A nanobody on the helical face of a bacterial hemerythrin: substitutions at the modelled interface

The target was hemerythrin from Eubacteriales, possibly one domain of a longer protein, and the binder was a nanobody of 120 residues.

Target sequence: MKWDDSLYTGNSKIDNQHKELIKRIGQVLIACRERKGAEIVNETLDFLGDYVVEHFSDEEKLQKQYNYPDYKNHKKLHEKFVADFTELRNRFNSDGSTLTVITKLNRVLVQWLMKHIKVEDKKIAAHIKAQVQ

Starting nanobody: EVQLVESGGGLVQAGGSLRLSCAASGFTISDYRNYWYRQAPGKEREWVAAISPGGLIYYADSVKGRFTISRDNSKNTVYLQMNSLKPEDTAVYYCNVFRSERYENVERYWGQGTQVTVSS

Predicted structure:
């Protein structure tokens, strides 16, 4: 999973945080692929998860600062992701690196987050730009 | 009462070394993910190194190979050994600890920071 220029929102703080998220997702996928064991994979998931919490908090703060009209729905998307990520981590603890767990990990981390960055977070950046101008 | 106190900052010539310390009180530092962050004038605060409760170590690309994070649990202290310092490493360095339950009950504590200045 690699950064792609189509992911730029135009807000440097958001974009830098998205680049770090993508890097940490890659670290999780590598740990799983290399079969590093449950303790290492869980610690790597937590390294990503700590950053996700920070990123979502910063993003929601920006939304409130600039009176983003869809704040409530966007926050629900973040809450859904956190719930799914937490379930994923718990499932890995109980089941290990099964095909079902790996498939869910890819869907939650890769597919969902990429869609969120491409669609939802760009709306925030566009709103901020319009308010500043 | 929870405290993180950074020390070891100062002025150093390019190519030099410094060792930063972050002493924790009021909690057990190894129960948390421990971070070093830095913030240069006019820039966003950025992470540079992390050590997990289980001892996994992470570095930002900009410092990999030059900085070493370590932890001494008997002293409740995290260190950052900074070698081959460059002027672009000039920043206030902050120690930070993070722990969460289900990513809902977030505990995060920051130190006050220590200035590192690297002269050319």
């Amino acid at each position: 999973m690699k950064w792609d220029d189509s992911l730029y929102t135009g807000n440097s703080k958001i974009d830098n945080q998205h680049k770090e998220l993508i890097k940490r997702i890659g670290q999780v996928l590598i740990a799983c692929r290399e079969r590093k064991g449950a303790e290492i994979v869980n610690e790597t998931l937590d390294f990503l998860g700590d950053y996700v919490v920070e990123h979502f908090s910063d993003e929601e703060k920006l939304q409130k600062q600039y009176n983003y009209p869809d704040y409530k729905n966007h926050k629900k998307l973040h809450e859904k992701f956190v719930a799914d990520f937490t379930e994923l981590r718990n499932r890995f603890n109980s089941d290990g690196s099964t095909l079902t767990v790996i498939t869910k990990l890819n869907r939650v981390l890769v597919q969902w987050l990429m869609k969120h960055i491409k669609v939802e977070d760009k709306k925030i950046a566009a709103h901020i730009k319009a308010q500043v101008q | 009462e929870v405290q993180l106190v950074e020390s070891g900052g100062g002025l150093v010539q390019a190519g030099g070394s410094l060792r930063l310390s972050c002493a924790a009180s009021g909690f057990t530092i190894s129960d948390y993910r421990n971070y070093w962050y830095r913030q240069a004038p006019g820039k966003e605060r950025e992470w540079v190194a992390a050590i997990s409760p289980g001892g996994l170590i992470y570095y930002a690309d900009s410092v990999k190979g030059r900085f070493t994070i370590s932890r001494d649990n008997s002293k409740n202290t995290v260190y950052l050994q900074m070698n081959s310092l460059k002027p672009e490493d000039t920043a206030v360095y902050y120690c930070n600890v993070f722990r969460s339950e289900r990513y809902e009950n977030v505990e995060r504590y920051w130190g006050q920071g220590t200035q590192v200045t690297v002269s050319s």

The site lay on the target's helices, and its residues fell into three stretches: Lys13 to Gln27, Glu39 to Glu54, and Val82 to Arg89. It was rich in acids (Glu39, Glu43, Asp46, Asp50, Glu54), with nonpolar ground between them at Ile40, Phe47, Val53, Val82 and Phe85. The nanobody met it with its three variable loops, CDR1 to CDR3, and with part of its framework. In the starting design, binder Arg33 (CDR1) paired with target Glu43 and Asp50, binder Arg108 (CDR3) paired with Glu54, and binder Tyr103 (CDR3) sat against Gly49, Val53 and Phe85. Every structure and every binding outcome described here was computed by a model; none was measured. Each round changed one or two binder residues in the best design so far, called the working design.

The first round made the swap Leu56Trp, in CDR2. Relative to the working design, it was predicted to leave the association with the target essentially unaltered, so the starting design was kept. Leu56 had rested on target Ile40 and Glu43. Trp56 appeared in a different pose, against Gly49, Val53, Val82, Phe85 and Arg89, with a hydrogen bond to Asp50. A large aromatic side chain probably suited that nonpolar ground, but the whole binder had moved, so the two contact sets cannot be compared one for one.

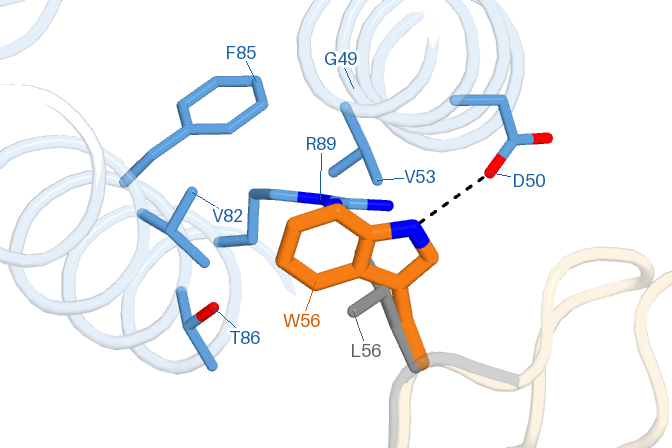
Leu56Trp, with the old side chain in gray, the new one in orange and target residues including Asp50, Val53 and Phe85 in blue; the old binder is laid onto the new pose. The close-ups each come from a single predicted structure, whose polar contacts are dashed; some don't hold up in repeat predictions, and the text doesn't count them.

The second round combined Ser52Lys in CDR2 with Tyr103Met in CDR3. The pair was predicted to weaken binding severely, and it was not carried forward. Ser52 had hydrogen-bonded to target Glu43, while Tyr103 had hydrogen-bonded to Asp46 and packed on Gly49, Val53 and Phe85. With both replaced, the model gave no placement that could be trusted. Lysine's charge should in principle have suited Glu43, so charge alone does not account for the loss, and the two swaps cannot be separated.

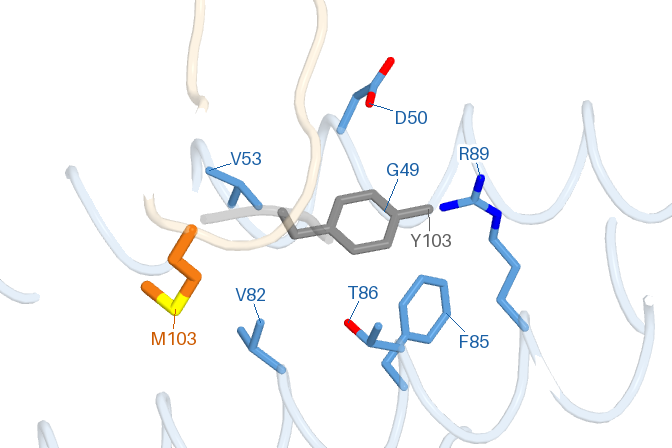
Tyr103Met beside target residues including Gly49, Val53 and Phe85, with the variant laid onto the earlier design's pose.

The third round paired Gly54Arg in CDR2 with Glu104Asp in CDR3. Set against the working design, Gly54Arg/Glu104Asp was predicted to outperform it, and it became the new working design. Gly54 had offered only a hydrogen bond from its backbone to target Glu43. Arg54 kept that bond, packed on Glu39 and Glu43, and formed a salt bridge with Glu39. Glu104 had made no lasting contact, and Asp104 only grazed Val82. Nearby, binder Arg33 gained a salt bridge with Asp46 but lost its hydrogen bond to the backbone of Glu43, and binder Tyr35 came to rest on Phe47. A positive charge among acids is a plausible source of the gain, but the round did not show which swap was responsible.

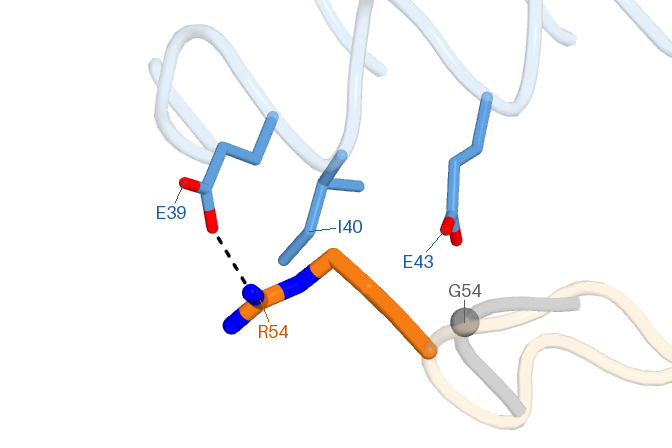
Gly54Arg beside target residues Glu39, Ile40 and Glu43.

The fourth round joined Tyr58Thr in CDR2 to Arg102Glu in CDR3. Relative to the working design, the pair was predicted to weaken the association with the target, and it was set aside. Tyr58 had packed on target Gln27 and Phe47, and Thr58 kept only Phe47. Arg102 had packed on Thr86, where Glu102 made a hydrogen bond through its backbone instead. The smaller residue at 58 covered less of the target, which may have contributed, though the reversed charge at 102 may have done so too.

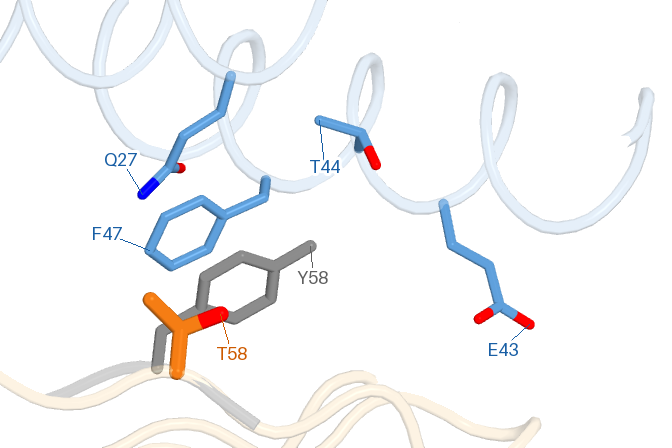
Tyr58Thr beside target residues Gln27, Glu43, Thr44 and Phe47.

The fifth round returned to CDR2 position 56 with the swap Leu56Asp. It was predicted to weaken binding, and the working design stood. Leu56 now packed on target Ile40. Asp56 left that nonpolar neighbor and sat close to Glu43, an acid beside an acid. Repulsion between like charges is the likely reason. Contacts elsewhere in CDR2 also went, among them the packing of Ala50 on Phe47 and the backbone hydrogen bond from Arg54 to Glu43.

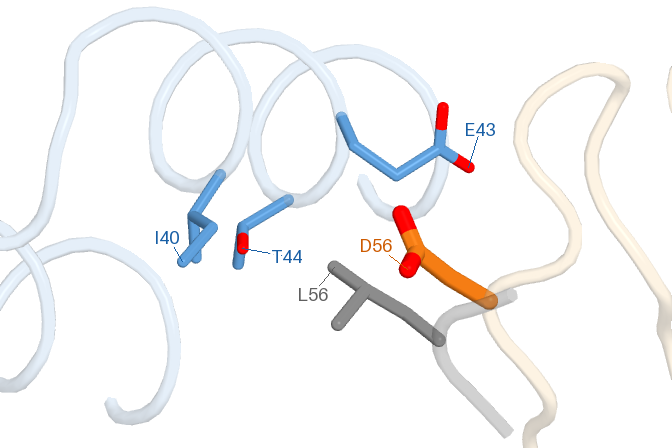
Leu56Asp beside target residues Ile40, Glu43 and Thr44.

The sixth round changed CDR1 with Tyr35Arg. Measured against the working design, this swap was predicted to underperform it by a wide margin, and it was dropped. Tyr35 had packed on target Phe47 and Asp50 and hydrogen-bonded to Asp50. With Arg35 the model no longer settled on a reliable pose. An arginine might have been expected to welcome Asp50, so the loss more likely reflects the missing aromatic ring against Phe47.

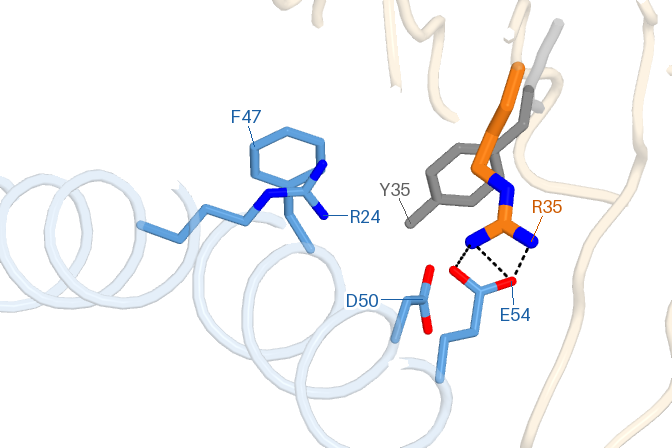
Tyr35Arg beside target residues Arg24, Phe47, Asp50 and Glu54.

The seventh round combined Tyr35Asp in CDR1 with Tyr103Lys in CDR3. Relative to the working design, the pair was predicted to weaken the association drastically, and it went no further. Tyr35 had its contacts with target Phe47 and Asp50. Tyr103 had hydrogen bonds to Asp46 and Thr86 and packed on Gly49, Val53, Phe85 and Arg89, among others. No dependable pose survived. Both swaps replaced an aromatic ring with a charge, and Asp35 would also have faced an acid at Asp50, but their shares in the loss cannot be divided.

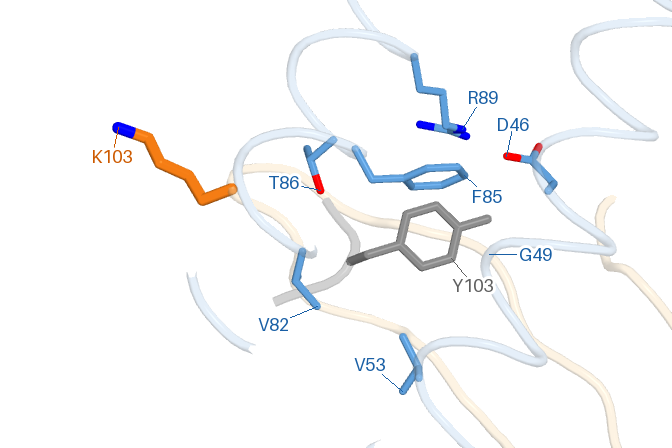
Tyr103Lys beside target residues including Asp46, Val53 and Phe85, with the variant laid onto the earlier design's pose.

The eighth round carried Pro53Leu in CDR2 and Glu101Asp in CDR3. Together they were predicted to weaken binding, and the working design was retained. Pro53 had made only slight contact with target Glu43, and Glu101 only slight contact with Thr86 and Asn90. In the new model the binder sat differently: Leu53 hydrogen-bonded through its backbone to Asp50, and Asp101 held nothing consistently. These contacts do not explain the result, beyond the fact that the pose had changed.

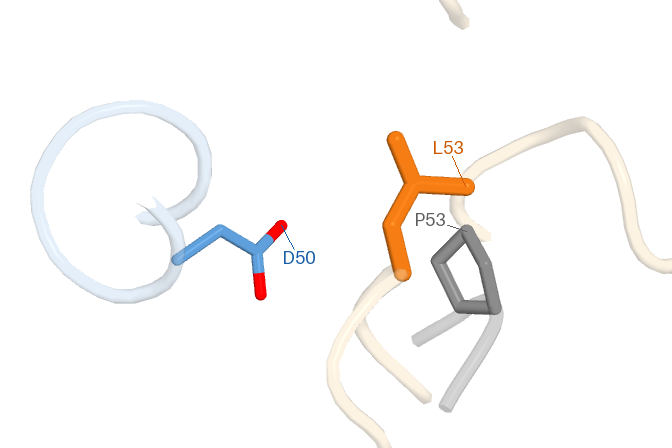
Pro53Leu beside target residue Asp50, with the old binder laid onto the new pose.

The ninth round made the swap Arg54Tyr in CDR2. Compared with the working design, it was predicted to match it, and so was not adopted. Arg54 had packed on target Glu39 and Glu43, with a salt bridge to Glu39 and a backbone hydrogen bond to Glu43. Tyr54 kept the packing and the backbone bond, added contact with Ile40, and gave up the salt bridge. That charge pair therefore seemed to be worth little in the prediction.

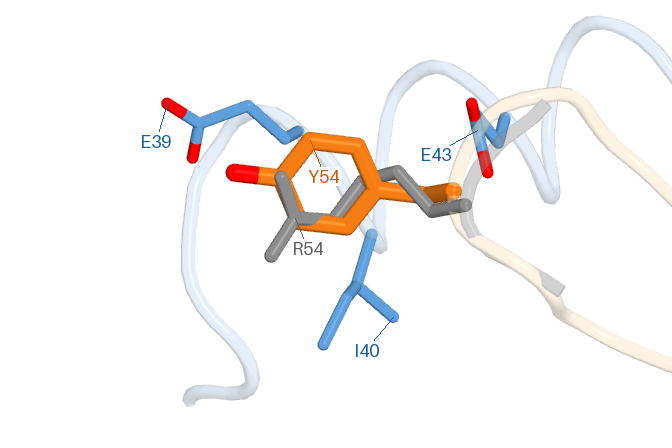
Arg54Tyr beside target residues Glu39, Ile40 and Glu43.

The tenth round cut back CDR3 with Tyr103Gly. Relative to the working design, the swap was predicted to weaken the association with the target greatly, and it was rejected. Tyr103 had filled the ground between Asp46, Gly49, Val53, Phe85 and Arg89 and had hydrogen-bonded to Asp46 and Thr86. Gly103 retained only faint contact with Val53, Val82 and Thr86. With no side chain, glycine probably left this nonpolar patch uncovered.

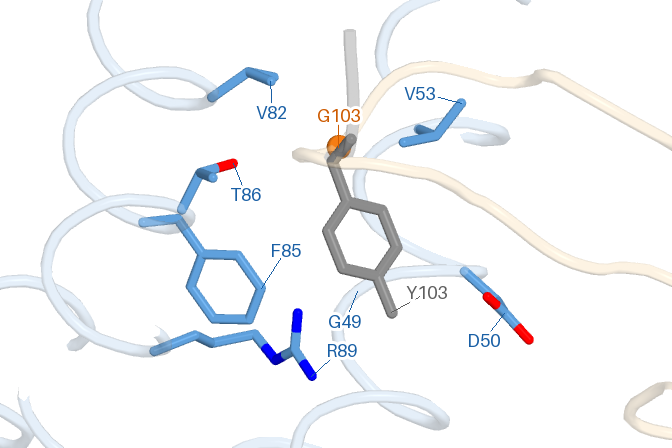
Tyr103Gly beside target residues including Gly49, Val53 and Phe85.

The eleventh round joined Arg33Ala in CDR1 to Ala50Glu in CDR2. The pair was predicted to weaken binding very markedly, and the working design remained. Arg33 had formed salt bridges with target Asp46 and Asp50, and Ala50 had packed on Phe47. Neither replacement could be placed with confidence. One swap removed a positive charge facing two acids, and the other brought a negative charge to a nonpolar contact. Either could have been costly, and nothing here separates them.

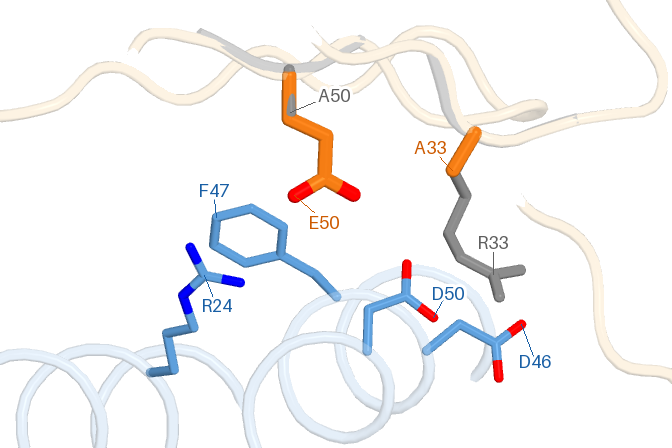
Arg33Ala and Ala50Glu beside target residues Arg24, Asp46, Phe47 and Asp50, with the variant laid onto the earlier design's pose.

The twelfth round came back to CDR3 with Tyr103Ile. Held against the working design, it was predicted to equal it, and no change was carried forward. Ile103 gave up the tyrosine's hydrogen bonds to target Asp46 and Thr86, yet packed on Gly49, Val52, Val53, Val82 and Phe85. Binder Asp104 also came to pack on Val82, while Arg102 lost Thr86. A bulky nonpolar side chain apparently made up for the missing polar contacts.

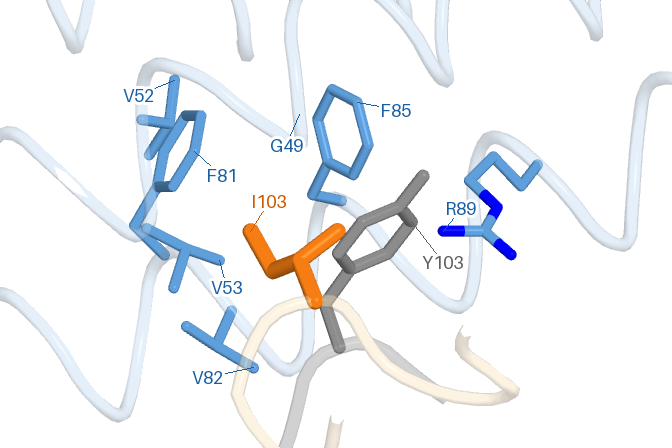
Tyr103Ile beside target residues including Val52, Val53, Val82 and Phe85.

The thirteenth round placed another base in CDR1, with Tyr35Lys. Relative to the working design, it was predicted to weaken the association with the target heavily, and it was discarded. The tyrosine's packing on target Phe47 and Asp50 and its hydrogen bond to Asp50 had no trustworthy successor, since the model could not fix a pose. As with arginine, a positive charge near Asp50 did not seem to replace the aromatic ring.

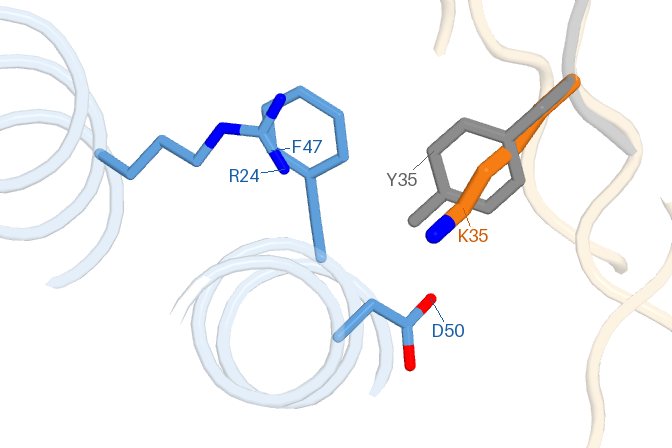
Tyr35Lys beside target residues Arg24, Phe47 and Asp50, with the variant laid onto the earlier design's pose.

The fourteenth round made the swap Tyr58Ser in CDR2. It was predicted to have no real effect on binding, and the working design was unchanged. Tyr58 had packed on target Gln27 and Phe47, and Ser58 kept only Phe47. Around it, binder Arg33 and Ser52 gained packing on Phe47 while Trp47 lost it, and Leu56 moved from Ile40 to Glu43. These neighboring contacts may have compensated for the smaller side chain.

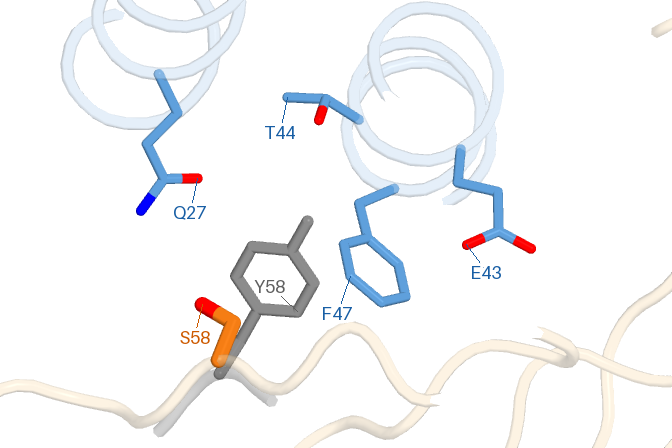
Tyr58Ser beside target residues Gln27, Glu43, Thr44 and Phe47.

The fifteenth round tried the same position with Tyr58Phe. Against the working design, this swap was predicted to outperform it, and it became the new working design. Phe58 held the tyrosine's packing on target Gln27 and Phe47 and added Thr44, while Leu56 again exchanged Ile40 for Glu43. The tyrosine's hydroxyl had made no hydrogen bond to the target, so losing it probably cost little and left a less polar ring against Phe47.

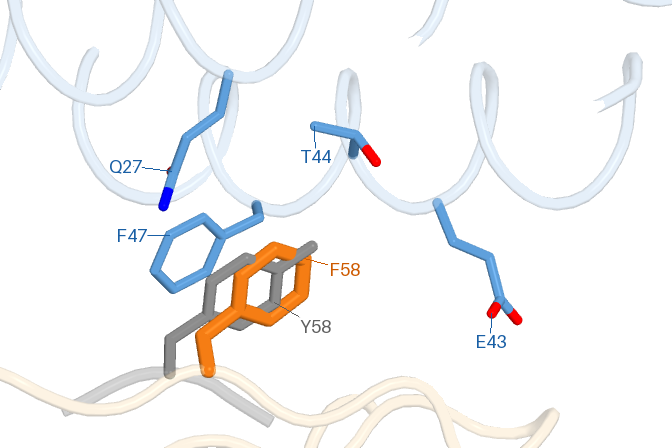
Tyr58Phe beside target residues Gln27, Glu43, Thr44 and Phe47.

The sixteenth round combined Tyr35Gln in CDR1 with Arg54Lys in CDR2. Relative to the working design, the pair was predicted to weaken the association with the target by a large amount, and it was not kept. Gln35 lost target Phe47 and Asp50 and only brushed Glu54. Lys54 still packed on Glu43 but lost Glu39 and the backbone hydrogen bond. The pose shifted, and binder Arg33 gave up its salt bridge with Asp46. Loss of the ring at 35 is the likelier cause, given the earlier failures there, though this round alone does not prove it.

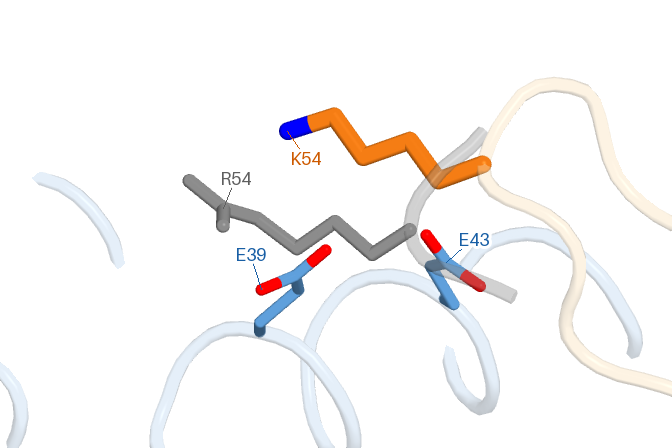
Arg54Lys beside target residues Glu39 and Glu43.

The seventeenth round made the swap Arg54Gly, which put the starting residue back at that CDR2 position. It was predicted to leave binding about where it was, and the working design was held. Gly54 kept the backbone hydrogen bond to target Glu43 but lost the packing on Glu39 and Glu43 and the salt bridge with Glu39. As with tyrosine, the arginine's own contacts appeared to add little. The gain of the third round may therefore owe something to Asp104, which was never tested alone.

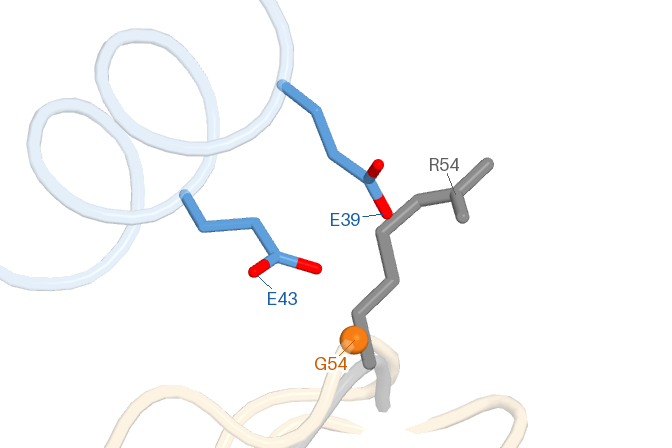
Arg54Gly beside target residues Glu39 and Glu43.

The best design overall was thus the one reached in the fifteenth round, which differed from the start by Gly54Arg, Tyr58Phe and Glu104Asp. It was predicted to bind far better than the starting design, with moderate confidence in its modelled interface.

Final nanobody: EVQLVESGGGLVQAGGSLRLSCAASGFTISDYRNYWYRQAPGKEREWVAAISPRGLIFYADSVKGRFTISRDNSKNTVYLQMNSLKPEDTAVYYCNVFRSERYDNVERYWGQGTQVTVSS

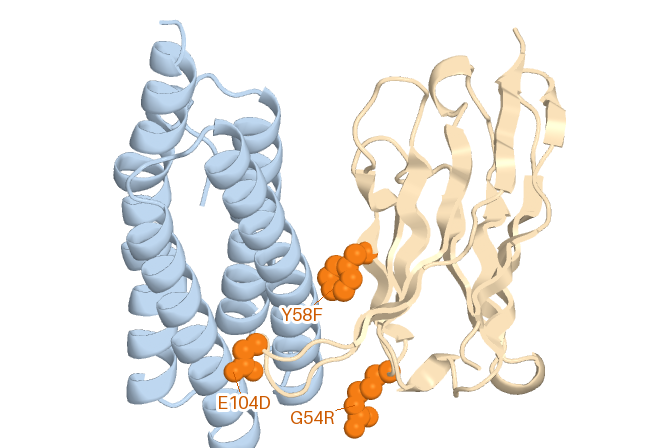
The whole final complex, with the target in pale blue, the binder in pale orange and the side chains that differ from the start as orange spheres.

Taken together, the predictions favored a binder that set aromatic and nonpolar side chains on the target's nonpolar ground and kept positive charge for its acids. Position 35 was the least forgiving: tyrosine, packed on Phe47 and Asp50, was best kept, since arginine and lysine each failed alone and the pairs containing aspartate or glutamine failed too. Position 103 called for a sizeable side chain over Gly49, Val53 and Phe85. Tyrosine and isoleucine served equally, glycine did not, and the failures with methionine and lysine came in pairs that leave those residues unjudged. At 58, phenylalanine against Phe47 was preferred, though serine did as well as tyrosine. At 56, leucine or tryptophan was acceptable, but an acid beside Glu43 was to be avoided. Position 54 was permissive, with arginine, tyrosine and glycine predicted to be nearly equal. Arg33, facing Asp46 and Asp50, and the small Ala50 against Phe47 looked worth keeping, but they were changed only together, so that advice is tentative. The same caution applies to Ser52, opposite Glu43, which was changed only alongside Tyr103.